The target is the Rieske (2Fe-2S) region from Rhodospirillum rubrum; Rieske domains hold an iron-sulfur cluster that takes part in electron transfer. The binder is an antibody Fv, a VH paired with a VL, and residues are numbered sequentially along each chain.

Target sequence: MAAARSVQALCALADLGDPGARGLRVSDGDGLPLRLVVVRRGQGVFGYVNSCPHNHIPLDFRPDDFFDLDHRYIQCATHGALFLIDSGLCVEGPCKGDRLRPIALSVRDGIVFGEIP

Starting binder, VH and VL: VH: DVQLQESGPSLVKPSQTLSLTCSVTGDSIAGDFWSWIRKFPGNRLEYMGYVYDEEYKFYNPSLKSRISITRDTSKNQYYLDLNSVTTEDTATYYCANLYYGYWGQGTLVTVSA VL: DIVLTQSPATLSVTPGNSVSLSCRASQSIGYKLHWYQQKSHESPRLLIKYATQRESGIPSRFRGRGRGTRFRLSINSVETEDFGMYFCQQSARMPLTFGGGTKLEIK

Predicted structure:
């Protein structure tokens, strides 16, 4: 049986920088903790499960630190893998070719909502 | 509120293994990064490494194969083992969770014959 | 390893005056530089994260500036509780590294 999805309010759009990223912890459809990351760049907001596809540990070693030095990529803090912000595709590092697991986002009345699995 | 407390011997002889325990109360250690940091005489700080789980850890290359960091989630503790110590390993040892900014109070370990 | 060089090693100041502490990185670390205070017999206390962001509860007299390889911590109107050691720390690359520290002491 597939787990039911729920739409949850995640954060205010204004609380994200541009470019900006924020880590969040939510409960999934089974009541288990799930780490997410919301990334803003220009007009786009992008959501992913905060888990490196290589080793399944969080991308940020310190809170909300998800970018490379130039804010061009999402970067895994533990081994430096680089991911495209708008697709989650790994373009450099041990998981090259893999992807971050996406979370569908929508923005309404300045609030970012996510479809939680 | 989360608290970290280091425990272990304050005196270790050269060539022995330095073993310390960090006891964590107020939250589970599962699913987070747990670090060891030491401060030498003269105020130099060194990041030693972290444990995330049994598979994923980081050790500072300066410590090579001398260091091991492990955890026991049933006791909510994590551990430092530093092998083959010398007097240069005399330092105050801190356990820490740098994500949330939690530090233990530190424990001085002296390596002396 | 990324080397952080702090200067001066010791800074003597009369309470009420202002000071500025320097931290230089051996390579660019972007904004990923943090400042800690450590008083005698205490654990390090995070003051400034990501070069400029004061941690909650830190007085506004503490201000961080810089990006890349050059960073400064300013303390306006130093108070008696400010004396102690100050360390910069980078989080751009593992292993995390600390500067050698600046001792702020009463003149």
């Amino acid at each position: 049986m597939a787990a039911a999805r729920s739409v949850q309010a995640l954060c205010a759009l204004a609380d994200l920088g541009d470019p900006g990223a924020r880590g969040l912890r939510v409960s999934d459809g089974d009541g288990l903790p799930l780490r997410l990351v919301v990334v803003r760049r220009g007009q786009g907001v992008f959501g992913y499960v905060n888990s490196c596809p290589h080793n399944h540990i969080p991308l940020d070693f310190r809170p909300d630190d998800f970018f490379d030095l130039d804010h061009r990529y999402i970067q895994c803090a533990t081994h430096g893998a680089l991911f495209l912000i708008d697709s989650g595709l790994c373009v450099e590092g041990p998981c090259k070719g893999d992807r971050l697991r996406p979370i569908a986002l929508s923005v309404r009345d300045g609030i970012v909502f996510g479809e939680i699995p | 509120d989360v608290q970290l407390q280091e425990s272990g011997p304050s005196l270790v002889k050269p060539s022995q293994t330095l073993s310390l325990t960090c006891s964590v109360t107020g939250d589970s250690i599962a699913g987070d990064f747990w670090s060891w940091i030491r401060k030498f005489p003269g105020n130099r700080l060194e990041y030693m490494g972290y444990v995330y789980d049994e598979e994923y850890k980081f050790y500072n290359p300066s410590l090579k194969s001398r260091i091991s960091i492990t955890r026991d989630t049933s006791k909510n503790q994590y551990y430092l083992d530093l092998n083959s110590v010398t007097t240069e390993d005399t330092a105050t040892y801190y356990c820490a969770n740098l994500y949330y900014g939690y530090w233990g109070q530190g424990t001085l370990v002296t390596v002396s014959a | 390893d990324i080397v952080l060089t702090q200067s001066p090693a010791t800074l003597s100041v009369t309470p009420g005056n202002s000071v500025s502490l320097s931290c230089r990185a051996s390579q660019s670390i972007g904004y990923k530089l943090h400042w800690y205070q450590q008083k005698s017999h205490e654990s390090p206390r995070l003051l400034i994260k990501y070069a400029t962001q004061r941690e909650s509860g830190i007085p506004s007299r503490f201000r961080g500036r810089g990006r890349g390889t050059r960073f400064r911590l300013s303390i306006n109107s130093v108070e008696t509780e400010d004396f102690g050691m100050y360390f910069c720390q980078q989080s751009a690359r593992m292993p995390l590294t600390f500067g050698g520290g600046t001792k702020l002491e009463i003149k």

The starting design sits over a loop-rich face of the target centered on Phe61 and Arg62. VH Phe33, Tyr50, Leu98 and Tyr99 pack around the target's Phe61, joined by VL Met94. VH Phe33, Tyr52 and Tyr56 extend this greasy contact to the target's Ile57. Charge and polarity frame it: VH Asp32 forms salt bridges with the target's Arg25 and Arg35, VL Lys32 pairs with its Asp65, and VL Tyr36 and Gln89 hydrogen-bond to its Arg62. The structures here are models, and every verdict on binding is a prediction computed from them, not a measurement.

The first step combines two VH mutations, tyrosine 52 to serine and tyrosine 99 to phenylalanine. Tyr52 packs on the target's Ile57 and Pro58. Tyr99 hydrogen-bonds to Asp60 and packs on Asp60, Phe61, Arg62 and Pro63. The pair is strongly disfavored by the calculation, so the starting design remains the baseline. The model places neither new side chain reliably. A likely reason is lost polarity and bulk: phenylalanine cannot make tyrosine's side-chain hydrogen bond, and serine is much smaller than tyrosine.

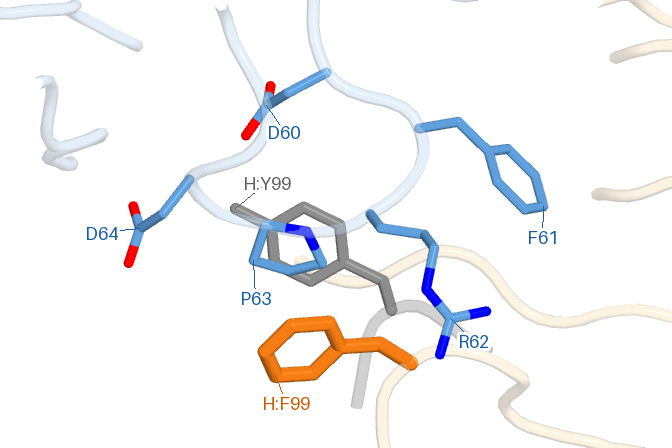
VH tyrosine 99 to phenylalanine, with the old side chain in gray, the new one in orange, and target residues including Asp60, Phe61, Arg62 and Pro63 in blue. Throughout, dashed lines are the polar contacts of just the one model drawn; some don't hold up in repeat predictions, and the text doesn't count them.

The second step joins VH aspartate 32 to tyrosine with VL glycine 30 to tyrosine. Asp32 holds the salt bridges to the target's Arg25 and Arg35, while Gly30 makes only slight contact with Leu69. Computed binding goes down sharply, and the baseline stands. Neither tyrosine has a dependable modelled position, so new contacts cannot be read. Tyrosine lacks the negative charge that matches two arginines, which probably contributes, though the VL mutation is not tested separately.

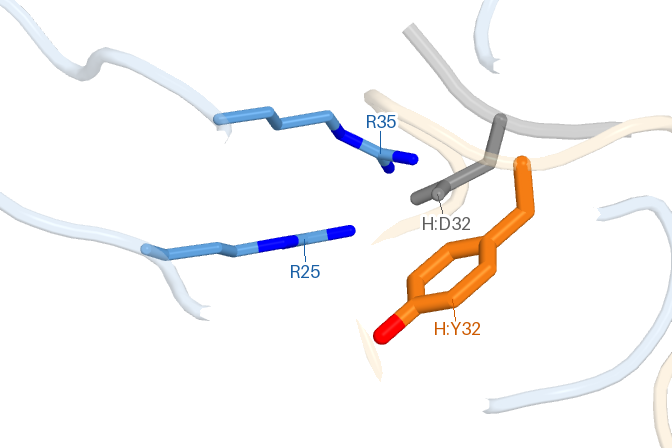
VH aspartate 32 to tyrosine, shown beside the target's Arg25 and Arg35.

Next come two VH mutations, serine 35 to threonine and tyrosine 99 to arginine. Ser35 has only marginal contact with the target's Phe61; Tyr99 is again the residue that hydrogen-bonds to Asp60 and packs around it. The combination is predicted to be severely harmful and is dropped. Its contacts are too uncertain to interpret. One plausible problem is that arginine brings positive charge close to the target's own Arg62.

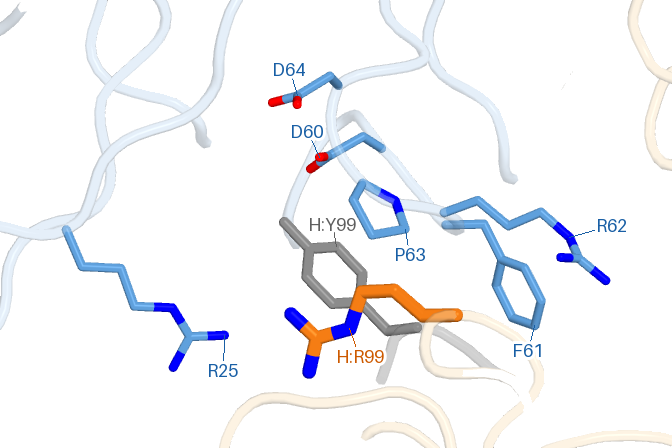
VH tyrosine 99 to arginine, laid onto the earlier design's pose, near the target's Asp60, Phe61, Arg62 and Pro63.

The fourth step is a single mutation, VH glycine 101 to glutamate. Gly101, having no side chain, makes no lasting contact with the target. The change is predicted to boost binding by a large margin, and it becomes the new baseline. Glu101 forms a salt bridge with the target's Arg62, even as VH Tyr99 gives up its packing on Phe61. The likely gain is a negative charge set against a positive one.

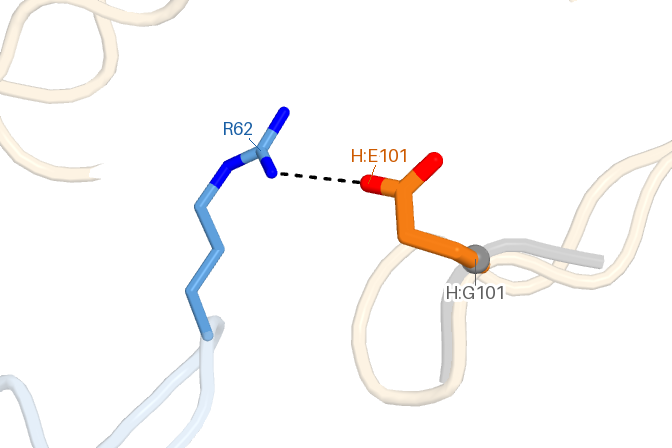
VH glycine 101 to glutamate, shown with the target's Arg62.

Two VL mutations follow: isoleucine 29 to valine and methionine 94 to phenylalanine. Ile29 lies at the edge, just reaching the target's Leu69, and Met94 packs on Phe61. Together they are predicted to be helpful, and both are carried forward. Val29 keeps the same faint contact, while Phe94 packs on Thr78 as well as Phe61, and VH Tyr50 also gains packing on Thr78. The larger aromatic side chain may explain the gain, but the pair is not separated.

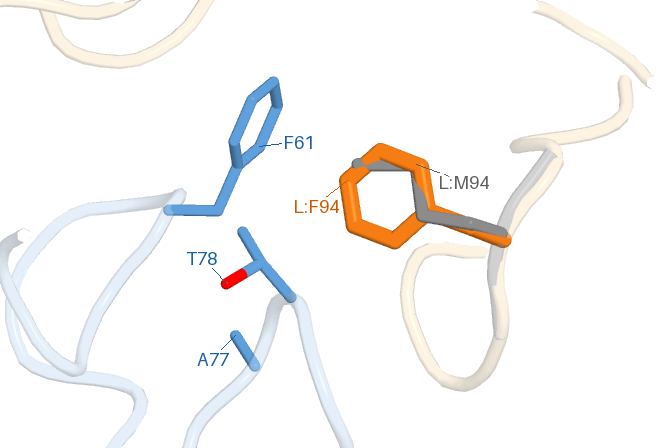
VL methionine 94 to phenylalanine, near the target's Phe61, Ala77 and Thr78.

The sixth step makes two VH mutations, tyrosine 50 to phenylalanine and leucine 98 to phenylalanine. In the baseline Tyr50 packs on the target's Phe61 and Thr78, and Leu98 packs on Phe61. The calculation marks the pair as highly unfavorable, and neither is kept. Yet both new residues pack on the same target residues as before, so the contacts do not explain the drop.

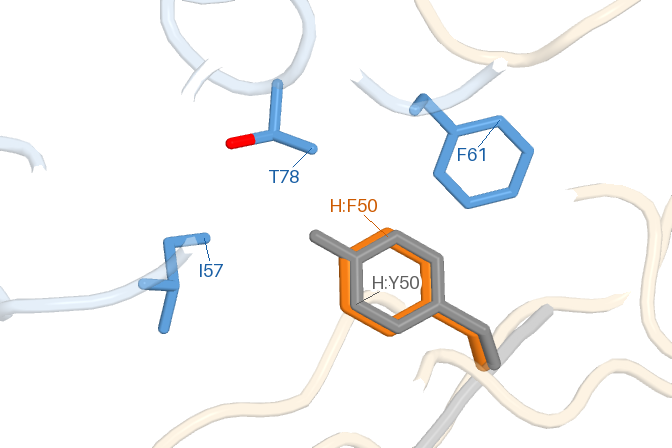
VH tyrosine 50 to phenylalanine, near the target's Ile57, Phe61 and Thr78.

Now VL tyrosine 50 to tryptophan is tried alone. Tyr50 hydrogen-bonds through its side chain to the backbone of the target's Pro63 and packs on Asp65. The mutation is predicted to be harmless, with no real change either way, and the baseline is retained. Trp50 loses the hydrogen bond but packs on Arg62 as well as Asp65. Greater aromatic surface may roughly offset the lost polar contact.

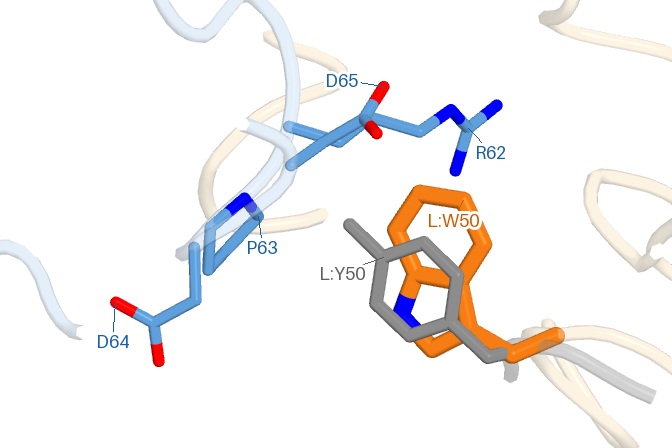
VL tyrosine 50 to tryptophan, near the target's Arg62, Pro63, Asp64 and Asp65.

The eighth step is VL glutamine 53 to glutamate, also alone. Gln53 has no steady contact with the target. Computed binding is essentially level, and the baseline does not change. Glu53 makes no steady contact either, so the added charge apparently has no close partner to help or hinder.

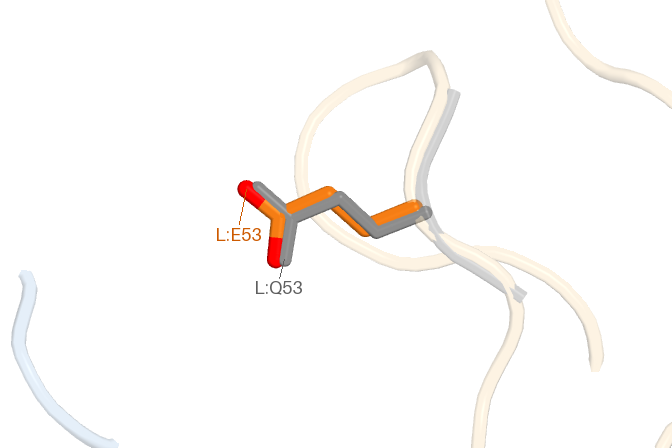
VL glutamine 53 to glutamate, with no target residue close enough to be drawn.

The ninth step pairs VH tyrosine 100 to threonine with VL phenylalanine 94 to aspartate. Tyr100 hydrogen-bonds to the target's Arg25, and Phe94 packs on Phe61 and Thr78. The double mutation is predicted to diminish binding greatly, so it is set aside. The model cannot settle either new side chain. Putting a charged aspartate where an aromatic ring met Phe61 is a probable part of the trouble, though the two effects remain mixed.

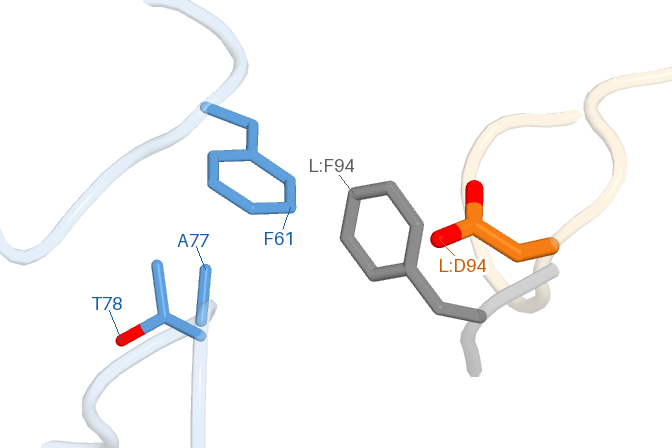
VL phenylalanine 94 to aspartate, near the target's Phe61, Ala77 and Thr78.

The tenth step combines VH tyrosine 56 to asparagine with VL tyrosine 50 to phenylalanine. VH Tyr56 packs on the target's Asn55 and Ile57; VL Tyr50 still has its hydrogen bond to the Pro63 backbone and its packing on Asp65. The pair is favored by the calculation, and both mutations enter the baseline. VH Asn56 keeps both packing contacts and adds a hydrogen bond to Asn55, a natural match between polar side chains. VL Phe50 gives up its hydrogen bond and packs on Arg62 and Asp65. How much each contributes is not resolved.

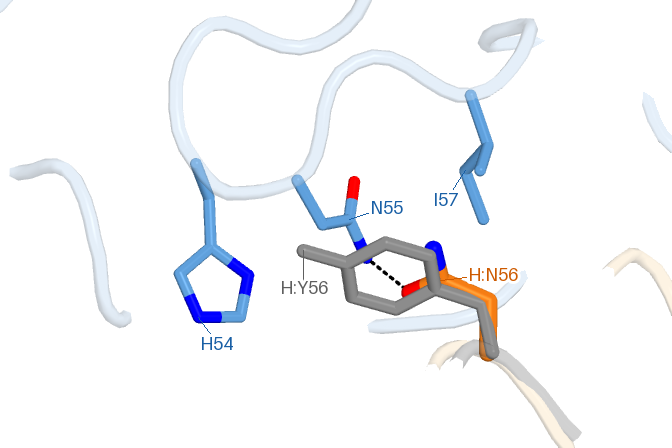
VH tyrosine 56 to asparagine, near the target's His54, Asn55 and Ile57.

Next, VH phenylalanine 33 to leucine is combined with VL serine 28 to tyrosine. Phe33 packs on the target's Ile57, Pro58, Phe61 and Thr78, whereas Ser28 only grazes Leu69. The combination is predicted to be harmful, and the baseline holds. Leu33 retains only Phe61, and VH Tyr50 loses its packing there. Tyr28 does pack on Leu69, VH Tyr99 regains Phe61, and VH Asn56 adds a hydrogen bond to the backbone of Asn55. Those gains seemingly do not make up for the broad contact of the lost aromatic ring.

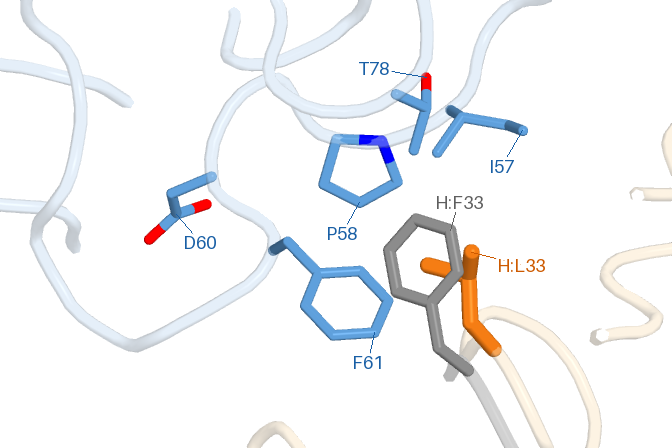
VH phenylalanine 33 to leucine, near the target's Ile57, Pro58, Phe61 and Thr78.

The twelfth step brings together VH tyrosine 52 to phenylalanine and VL glycine 30 to tryptophan. Tyr52 packs on the target's Ile57 and Pro58, and Gly30 has its slight contact with Leu69. Computed binding goes down clearly, and neither mutation is adopted. Phe52 keeps both packing partners and Trp30 packs on His71, but VL Phe50 loses its packing on Arg62. That loss may matter; the contacts do not show which mutation is to blame.

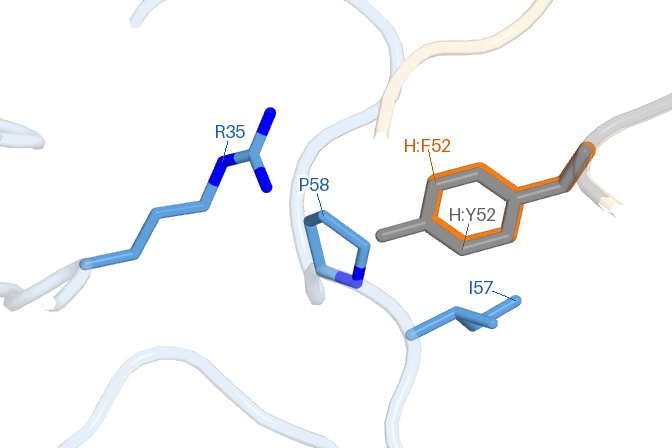
VH tyrosine 52 to phenylalanine, near the target's Arg35, Ile57 and Pro58.

VH tyrosine 99 to methionine then comes with VL lysine 32 to glutamate. In the current baseline Tyr99 hydrogen-bonds to the target's Asp60 and packs on Arg62 and Pro63. Lys32 packs on Asp65 and Leu69, forms a salt bridge with Asp65 and hydrogen-bonds to the backbone of Phe67. The pair is heavily disfavored, and the baseline survives. Met99 packs widely, on Asp60, Phe61, Arg62 and Pro63, but without the hydrogen bond, and VL Leu96 loses its packing on Phe61. Glu32 now sits near Asp65, where like charges should repel.

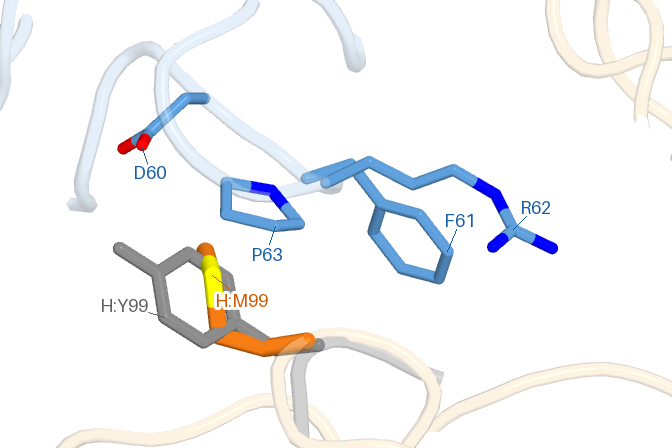
VH tyrosine 99 to methionine, near the target's Asp60, Phe61, Arg62 and Pro63.

The fourteenth step pairs VH asparagine 56 to threonine with VL lysine 32 to arginine. Asn56 hydrogen-bonds to the target's Asn55 and packs on it and Ile57; Lys32 has the contacts just described. The calculation judges this change harmful, and it is not kept. Thr56 packs on Ile57 alone. Arg32 preserves the salt bridge to Asp65 and the hydrogen bond to the Phe67 backbone but loses Leu69. With the positive charge preserved, the lost contacts with Asn55 are a reasonable suspect, not a proven one.

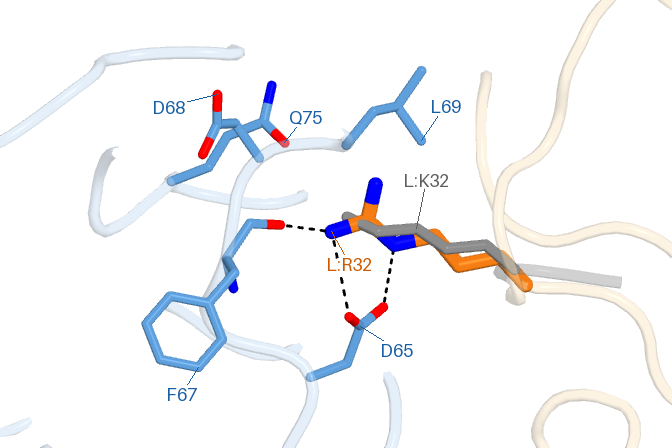
VL lysine 32 to arginine, near the target's Asp65, Phe67, Asp68 and Leu69.

Here VH tyrosine 99 to leucine is tested by itself. Tyr99 has its hydrogen bond to the target's Asp60 and its packing on Arg62 and Pro63. The mutation is predicted to be very harmful, leaving the baseline in place. Leu99 still packs on Arg62 and Pro63, but the hydrogen bond is gone. Elsewhere, VL Ser91 gains packing on Arg62 as VL Phe50 loses it. Because leucine is nonpolar and cannot replace the hydrogen bond, that loss is the likeliest cause.

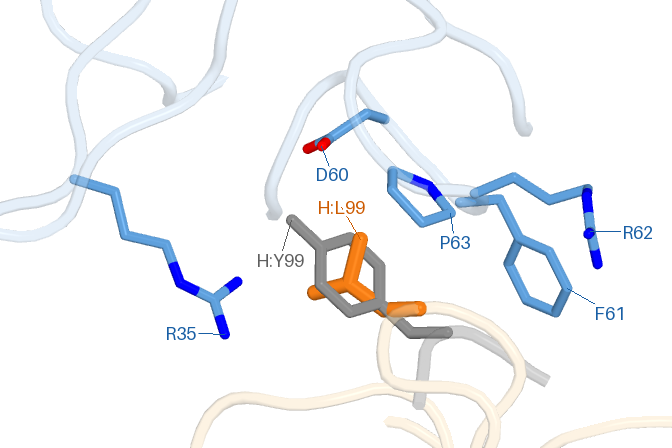
VH tyrosine 99 to leucine, near the target's Asp60, Phe61, Arg62 and Pro63.

The sixteenth step joins VH tyrosine 100 to glutamine with VL glycine 30 to glutamine. Tyr100 hydrogen-bonds to the target's Arg25, and Gly30 just reaches Leu69. The pair is predicted to weaken binding, and the baseline is unchanged. Gln100 makes no steady contact, and VH Asp32 loses its salt bridge with Arg25. VL Gln30 packs on Leu69 and hydrogen-bonds to its backbone, while VH Tyr99 adds packing on Asp60 and Phe61. Weaker polar contact with Arg25 plausibly outweighs these gains.

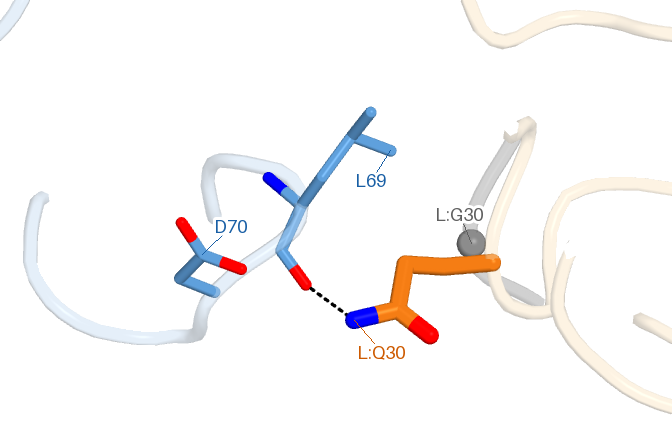
VL glycine 30 to glutamine, near the target's Leu69 and Asp70.

The next step is VL leucine 96 to isoleucine, on its own. Leu96 packs on the target's Phe61. The result is neutral, so the baseline stays. Ile96 packs on Phe61 too, as might be expected from a nonpolar side chain of the same size.

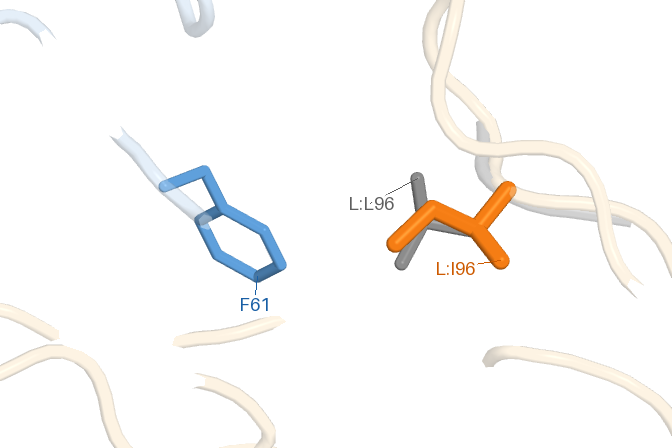
VL leucine 96 to isoleucine, near the target's Phe61.

That was the last step. The overall best is the baseline reached with VH asparagine 56 and VL phenylalanine 50. It differs from the start by those two mutations plus VH glutamate 101, VL valine 29 and VL phenylalanine 94, and its computed binding is far better than the starting design's.

Final binder, VH and VL: VH: DVQLQESGPSLVKPSQTLSLTCSVTGDSIAGDFWSWIRKFPGNRLEYMGYVYDEENKFYNPSLKSRISITRDTSKNQYYLDLNSVTTEDTATYYCANLYYEYWGQGTLVTVSA VL: DIVLTQSPATLSVTPGNSVSLSCRASQSVGYKLHWYQQKSHESPRLLIKFATQRESGIPSRFRGRGRGTRFRLSINSVETEDFGMYFCQQSARFPLTFGGGTKLEIK

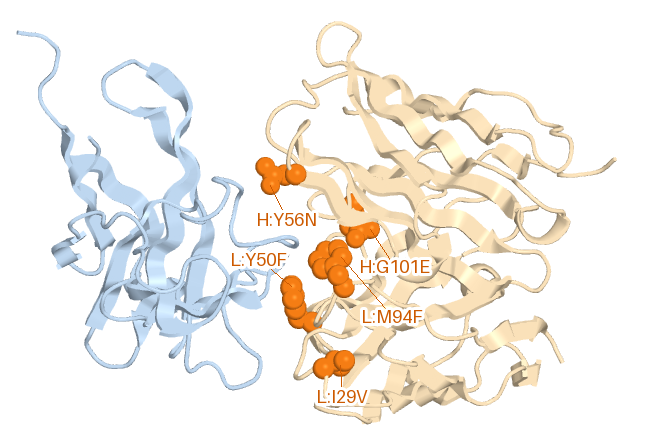
The whole final complex, with the target in pale blue, the binder in pale orange, and the side chains that differ from the start as orange spheres.

What the predictions favor on this target is an aromatic, nonpolar center ringed by well-matched polar and charged groups. Around the target's Phe61, Ile57 and Thr78, they favor a broad aromatic residue at VH 33 and phenylalanine at VL 94, though neither was tested alone. VL 96 tolerates either leucine or isoleucine. VH Tyr50 and Leu98 are best left alone as a pair, for reasons the contacts do not reveal.

The target's arginines call for negative charge or polar contact. Glutamate at VH 101, facing Arg62, has the clearest support because it was tested alone. Aspartate at VH 32 suits Arg25 and Arg35, and tyrosine at VH 100 suits Arg25, with the caution that their replacements came in pairs. VH 99 should stay tyrosine: every substitute tried there fares much worse, and leucine does so alone, which points to the hydrogen bond with Asp60.

On the VL side, position 32 needs positive charge near Asp65, with lysine the safer choice over arginine. VL 50 accepts an aromatic residue, with or without a hydroxyl. At VH 56, asparagine suits Asn55 better than threonine appears to, although both comparisons involve a second mutation. The things to avoid are an acid beside Asp65, a charge against Phe61, and trading a polar partner for packing alone at VH 99. New contacts at the Leu69 edge, from VL 28 or 30, never accompany a predicted gain here, but they were always tested alongside a VH mutation, so their own effect remains open.